# Reading a minibinder's interface with a DinB-like protein

The target is a DinB-like domain-containing protein from Sphingobacteriaceae, and the sequence used may be just one domain of it. The site combines helices and loops bearing aromatic, polar and charged side chains.

Target sequence: MCMEISTNNIVAQVKEQLLDRFVTSGAHVDLFDAIHGLSWEQAGQKNETFPYNIWQLTEHIRISQFDILEFCRNPSYRSPDWPSGYWPKQSSPKNSLEWKQTQDKIREDHQAFIELIRESMEIFKRFDHGTGQSVFNEALLILDHNAYHVGQIVLIRKVNGWWH

Starting binder, a helical miniprotein of 69 residues: SELERLAQRVERLWERAGARIAAAIGMFHDLAQVRQLLRRGNGSESDLEGFAEFLDRFEAALEEYEASQ

Computed backbone of the complex, before any changes:
Amino acid sequence: MCMEISTNNIVAQVKEQLLDRFVTSGAHVDLFDAIHGLSWEQAGQKNETFPYNIWQLTEHIRISQFDILEFCRNPSYRSPDWPSGYWPKQSSPKNSLEWKQTQDKIREDHQAFIELIRESMEIFKRFDHGTGQSVFNEALLILDHNAYHVGQIVLIRKVNGWWH
Amino acid sequence: SELERLAQRVERLWERAGARIAAAIGMFHDLAQVRQLLRRGNGSESDLEGFAEFLDRFEAALEEYEASQ
Repeated sequence: MCMEISTNNIVAQVKEQLLDRFVTSGAHVDLFDAIHGLSWEQAGQKNETFPYNIWQLTEHIRISQFDILEFCRNPSYRSPDWPSGYWPKQSSPKNSLEWKQTQDKIREDHQAFIELIRESMEIFKRFDHGTGQSVFNEALLILDHNAYHVGQIVLIRKVNGWWH
Repeated sequence: SELERLAQRVERLWERAGARIAAAIGMFHDLAQVRQLLRRGNGSESDLEGFAEFLDRFEAALEEYEASQ
């Protein structure tokens, strides 16, 4: 397989690799692999050993990704109250529809961030409304934060016998 | 400002603890998120109270950890 390098554009190469990490799995499963096949009841199942269930972790990922996306694209965006605004109010989804809606919103916002990266001519440029953040920094934050909590989700599945 | 004071405080605690110690006391994820949000500079006064309370708890936990070493 031949790798194509176009015209000494390091920024384009960095964007391509960054986008690849958003689109494909790296060294670990992504969120959707980690939650594949779980019912809404399993996602909301509490365990006395862990402070969070899979629903709470998945919602935390959704809220945090949306927060990062909106920070990047809306200079007037105000973050939710910490910590409560970064976690769901309820302890489990109400039904299978709510579980699906969580997943759909994550997918929608993930795609929106991919488009933000693609459309950004200067992924390293600091936002005027930030204190040093750029599209590149915030993209790495999404990937890093998601991977951290995906590891917790996989561990919970293993403990419950739901991971093969 | 209060925001600037807390932002400087979290950076000092971040440097003092490092990721390993913050993880060992079970507070790394929250510390990192508070740091991220303080760096944005767009928090309300109620957010600042929450950040201050967290940093107090973190500093107390860090001091307890250091005393046990």

All structures and binding outcomes here were computed, not measured. Each mutant was made from, and compared with, the best design up to that point, called the reference.

## 1. Ser46 and Asp47

The first mutant put lysine in place of Ser46 and serine in place of Asp47, both in binder helix 4. The starting design had no reliable docked position from which to read contacts.

Computed binding rose sharply, and this became the reference. Lys46 lay against target Asp81, and Ser47 hydrogen-bonded to the backbone of target Trp82. Removing a negative charge and adding a positive one near Asp81 plausibly helped, though neither substitution was tested alone.

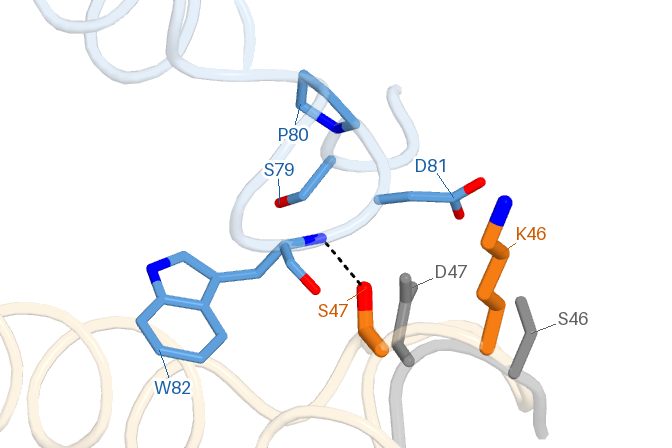
Lysine for Ser46 and serine for Asp47 near target Asp81 and Trp82, with old side chains gray, new ones orange and target residues blue. Here and below, any dashes link polar atoms that lie close in one sampled model; only those that persist from model to model count as bonds in the text.

## 2. Arg40

Leucine went in place of Arg40 in binder helix 3. The arginine formed salt bridges with target Asp67 and Glu138, rested on Phe71 and hydrogen-bonded to Ser79.

The mutant ranked far lower and was dropped. It no longer docked convincingly, probably because leucine can supply neither the charge nor the hydrogen bonds that this acidic patch favors.

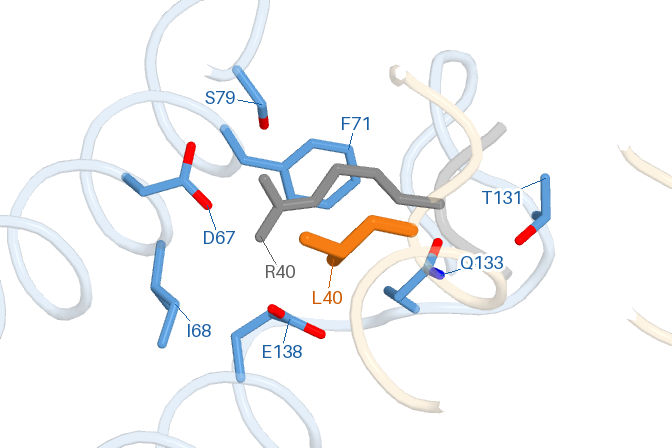
Leucine for Arg40 among target Asp67, Phe71, Ser79 and Glu138.

## 3. Gly43

Valine was tried in place of Gly43, a binder loop residue that grazed target Arg78.

The modelled interaction got stronger, and Val43 was kept. It brushed target Arg78 and Ser79, while binder Asn42 lost its hydrogen bond to Ser79. These contacts hardly explain the gain; perhaps the branched side chain restrained the loop.

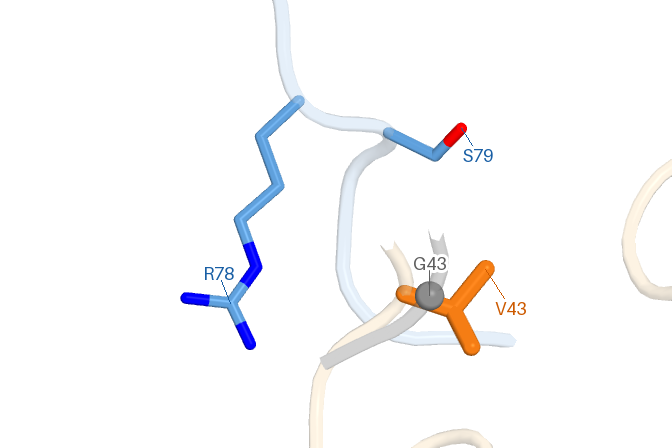
Valine for Gly43 beside target Arg78 and Ser79.

## 4. Gly50 and Phe51

Binder helix 4 received isoleucine in place of Gly50 and tyrosine in place of Phe51. The glycine just reached target Trp82, and the phenylalanine packed against it.

Computed binding fell steeply, so the reference stood. Both new side chains met Trp82, but binder Lys46 left target Asp81, and binder Ser47 switched its hydrogen bond from the Trp82 backbone to Asp81. The added bulk may have shifted the helix.

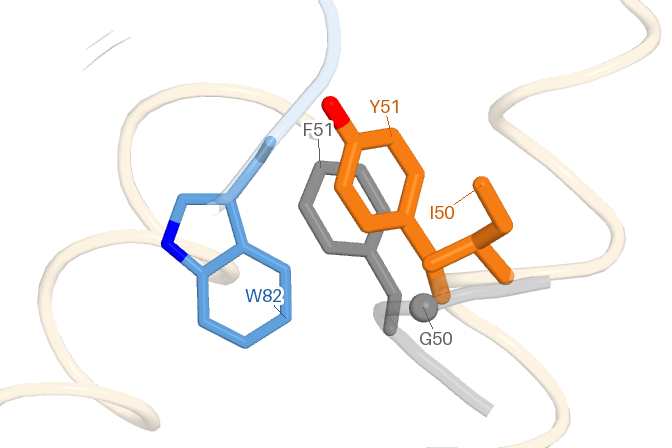
Isoleucine for Gly50 and tyrosine for Phe51, with target Trp82.

## 5. Leu37 and Lys46

This mutant had serine in place of Leu37 and histidine in place of Lys46. The leucine, in helix 3, nestled against target Trp82 and Tyr86; the lysine leaned on target Asp81.

It was expected to be a much weaker binder and was set aside. His46 still met Asp81, whereas Ser37 only skimmed Tyr86. Lost hydrophobic packing seems the likely cause, although losing the lysine's charge could have contributed.

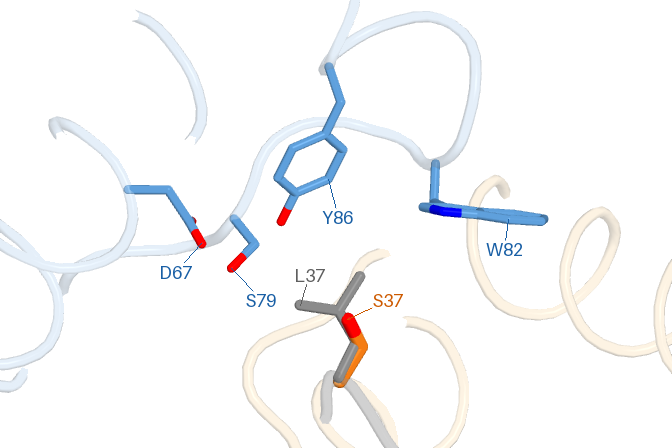
Serine for Leu37 near target Trp82 and Tyr86.

## 6. Asn42 and Ser47

Glycine went in place of Asn42 in the binder loop, and threonine in place of Ser47. The asparagine hydrogen-bonded to the backbone of target Tyr77 and lay against Arg78; the serine bonded to the target's Trp82 backbone.

The modelled interaction became far weaker, and neither substitution was retained. No dependable pose emerged. Glycine may have loosened the loop, or threonine's extra methyl may have crowded a close approach to the target backbone.

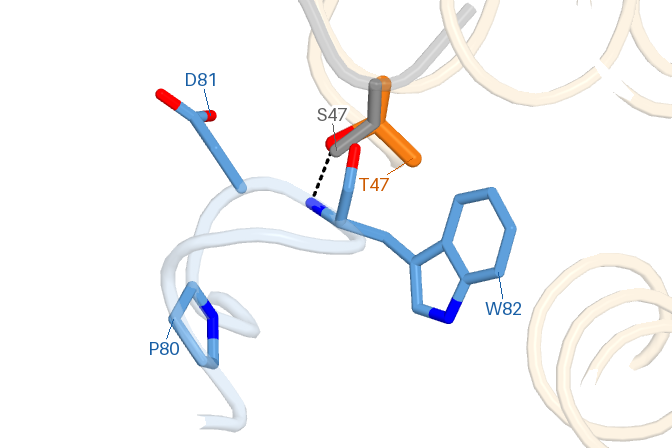
Threonine for Ser47 beside target Pro80, Asp81 and Trp82.

## 7. Arg40 and Phe51

Methionine in place of Arg40 was paired with isoleucine in place of Phe51. The arginine had bridged target Asp67 and Glu138, and the phenylalanine had rested on target Trp82.

This pair ranked far below the reference, which stayed. The binder could not be placed with confidence. As with leucine, losing the charge at position 40 may have sufficed, leaving the effect of Ile51 unknown.

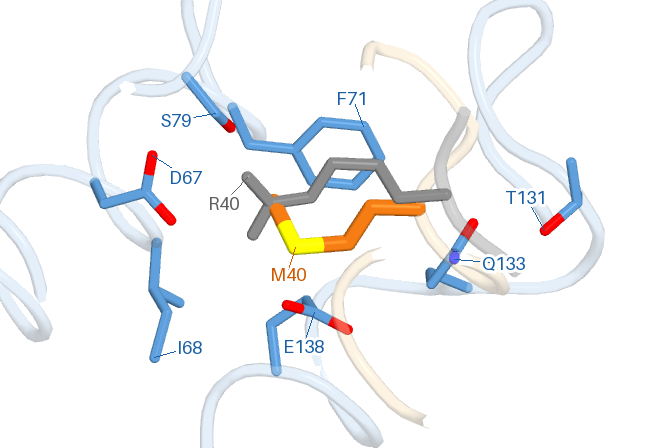
Methionine for Arg40 among target Asp67, Phe71 and Glu138.

## 8. Asp30 and Val34

Binder helix 3 took glutamate in place of Asp30 and alanine in place of Val34. Both original residues sat against target Trp82.

Computed binding was about unchanged, and the reference was retained. Ala34 still packed against Trp82, Glu30 only grazed it, and binder Asn42 gained a backbone hydrogen bond to target Ser79. This side of the tryptophan appeared to tolerate modest changes.

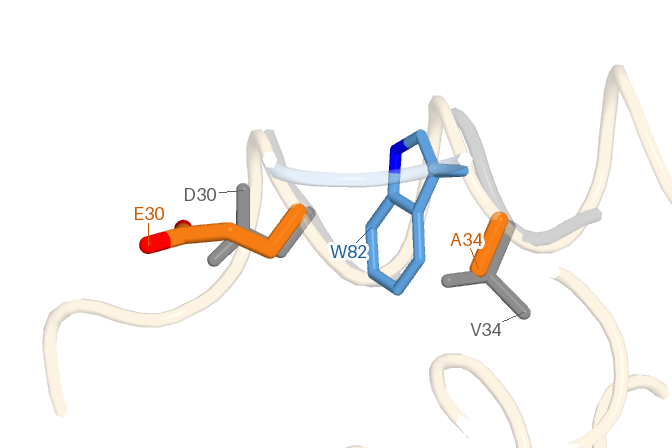
Glutamate for Asp30 and alanine for Val34, with target Trp82.

## 9. Arg40 and Phe51

Methionine again went in place of Arg40, the partner of target Asp67 and Glu138, now with valine in place of Phe51, which contacted target Trp82.

Computed binding went down a long way, and the mutant was discarded. It had no trustworthy docked arrangement. The missing salt bridges were again the likeliest cause, so little could be learned about valine.

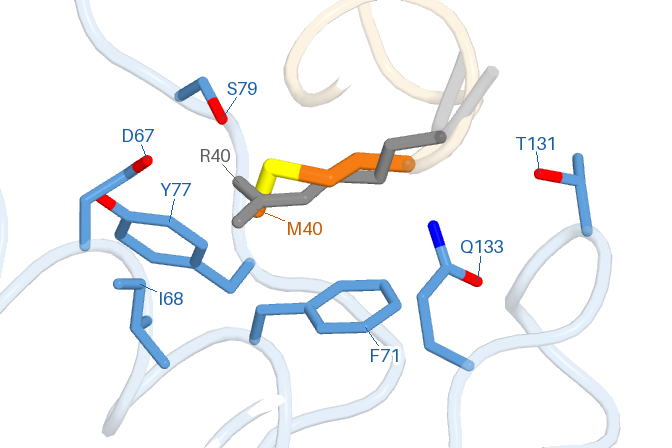
Methionine for Arg40 near target Asp67, Phe71, Tyr77 and Ser79.

## 10. Glu2 and Phe28

Arginine was put in place of Glu2 in binder helix 1, and aspartate in place of Phe28 in helix 3. Neither old residue touched the target consistently.

The modelled interaction got much stronger, making this the new reference. Asp28 hydrogen-bonded to target Tyr148, while Arg2 made no lasting contact. A carboxylate suits a tyrosine hydroxyl, which offers one explanation, but an indirect effect of Arg2 on charge or folding cannot be separated from it.

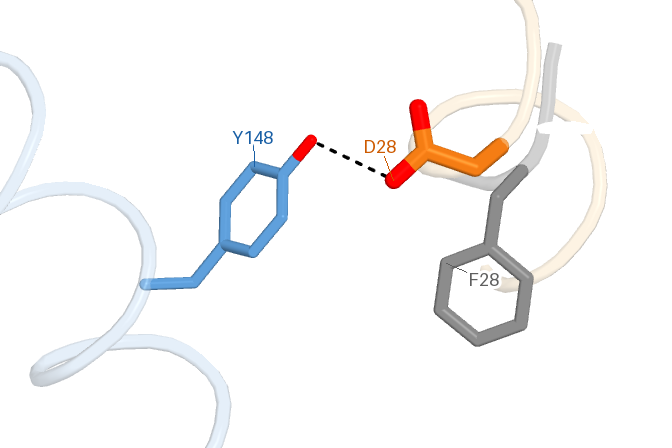
Aspartate for Phe28 beside target Tyr148.

## 11. Arg40 and Phe54

Here phenylalanine stood in place of Arg40, and isoleucine in place of Phe54 in helix 4. The arginine had engaged target Asp67, Glu138, Phe71 and Ser79; Phe54 had packed against target Trp82.

The mutant ranked far lower and went no further. Its position on the target was uncertain. An aromatic ring apparently could not stand in for arginine, even with Phe71 nearby, though the change at 54 may also have hurt.

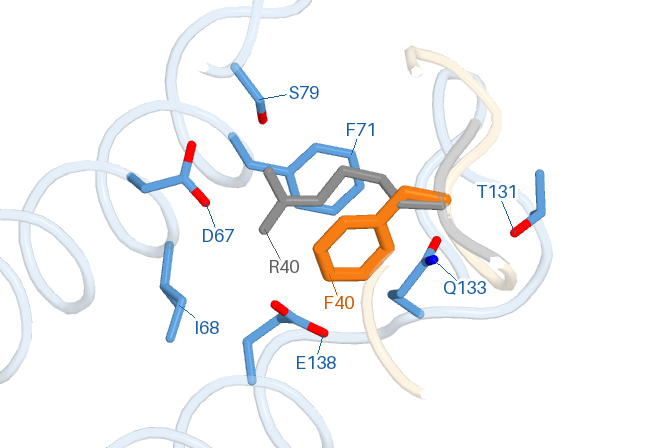
Phenylalanine for Arg40 among target Asp67, Phe71 and Glu138.

## 12. His29 and Gly50

Glutamate went in place of His29 in helix 3, and serine in place of Gly50. The histidine hydrogen-bonded to target His60, His145 and His149 and lay against Tyr148; the glycine brushed target Trp82.

The ranking hardly moved, and the reference remained. Glu29 bonded to target Tyr148 and Gln152, and Ser50 packed against Trp82 and bonded to its backbone. Meanwhile, binder Asp28 lost its bond to Tyr148, and binder Arg40 its salt bridge to target Glu138. Gains and losses may have cancelled.

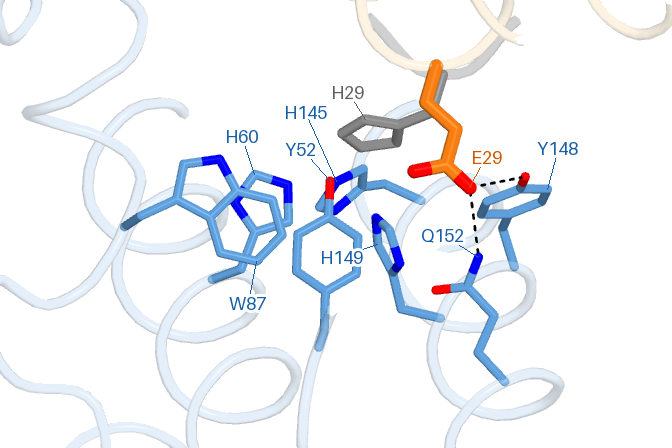
Glutamate for His29 among target His60, His145, Tyr148, His149 and Gln152.

## 13. Asp30

Proline was tried in place of Asp30, which rested on target Trp82.

The modelled interaction stayed about as strong, and Asp30 was kept. Pro30 scarcely reached Trp82, and binder His29 lost its packing with target His60 and its bond to His145. Those contacts seemed dispensable, and proline, often disruptive in helices, was tolerated here.

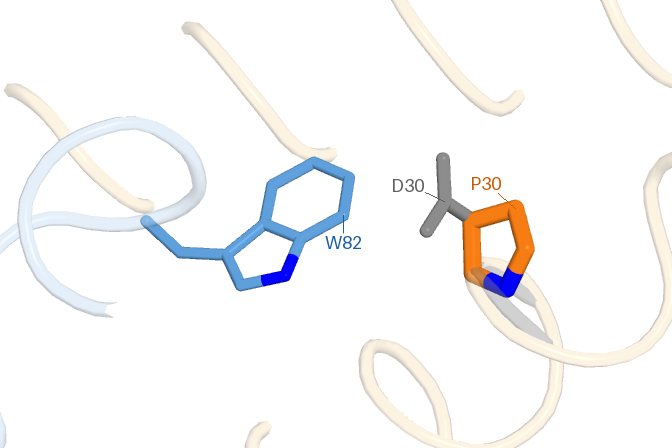
Proline for Asp30 beside target Trp82.

## 14. Gln33

Threonine went in place of Gln33 in helix 3. The glutamine hydrogen-bonded to target Trp82 and packed against both it and Tyr86.

This was expected to be a weaker binder and was not carried forward. Thr33 kept only a glancing contact with Trp82, presumably being too short to reproduce the glutamine's bond and packing.

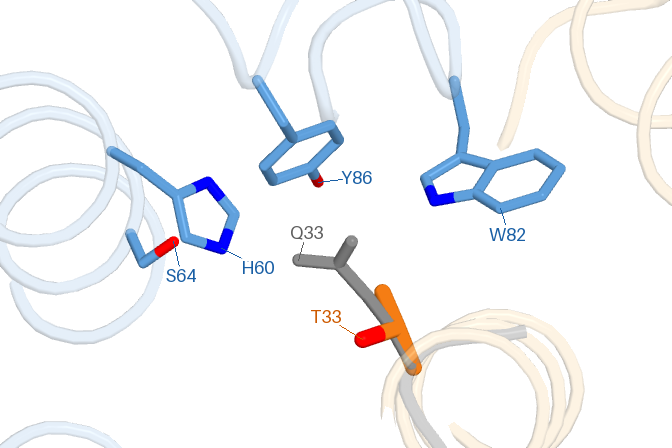
Threonine for Gln33 near target Trp82 and Tyr86.

## 15. Leu37 and Arg40

Tyrosine in place of Leu37 came with methionine in place of Arg40. The leucine had lain against target Trp82 and Tyr86, and the arginine had paired with target Asp67 and Glu138.

Computed binding dropped heavily, leaving the reference unchanged. No convincing complex formed. Loss of the arginine could account for this, although tyrosine may also have been too large for the leucine's space.

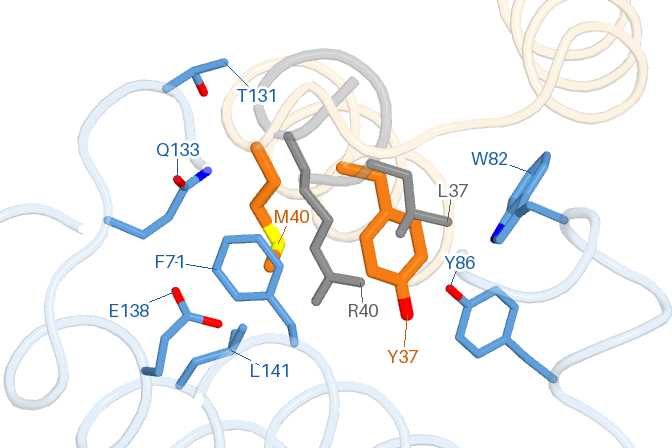
Tyrosine for Leu37 and methionine for Arg40, with target Phe71, Trp82, Tyr86 and Glu138.

## 16. Val34 and Gly50

The binder received glutamate in place of Val34 and tryptophan in place of Gly50. The valine packed against target Trp82, which the glycine only just reached.

The mutant ranked much lower and was rejected. It lacked a reliable pose. A charge within hydrophobic packing, a large ring in a tight gap, or both may have disrupted the fit around Trp82.

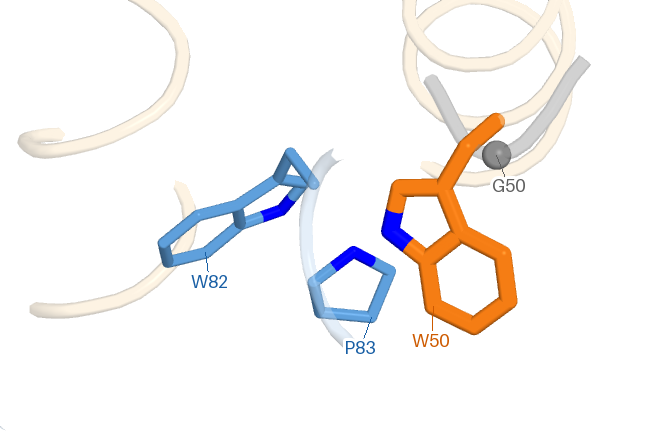
Tryptophan for Gly50 beside target Trp82 and Pro83.

## The best design and what the target wants

Mutant 10 was the best overall, ranking far above the start. It carried Arg2, Asp28, Val43, Lys46 and Ser47.

Final sequence: SRLERLAQRVERLWERAGARIAAAIGMDHDLAQVRQLLRRGNVSEKSLEGFAEFLDRFEAALEEYEASQ

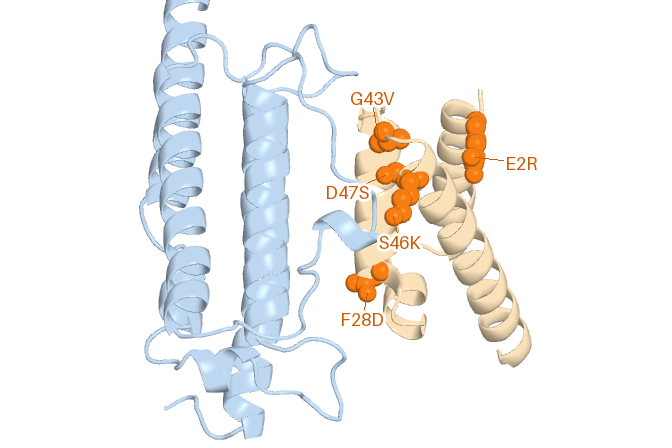
The final complex, with the target pale blue, the binder pale orange and side chains that differ from the start as orange spheres.

The predictions favored a binder that surrounds target Trp82. Binder Val34, Leu37, Phe51 and Phe54 supplied hydrophobic packing, Gln33 a long polar side chain, and Ser47 a small hydrogen-bonding one. They also strongly favored arginine at binder position 40, facing target Asp67 and Glu138.

Around that core, the preferred design had valine at loop position 43, Lys46 beside target Asp81, and Asp28 bonded to target Tyr148, although the latter two each arrived with another substitution. Binder positions 29 and 30 were more forgiving.

The computed results argued against an uncharged residue at 40 or a shorter one at 33. Less certainly, because the substitutions came in pairs, they also discouraged a small polar residue at 37, a charge at 34 and bulk at 50, where glycine or serine fitted.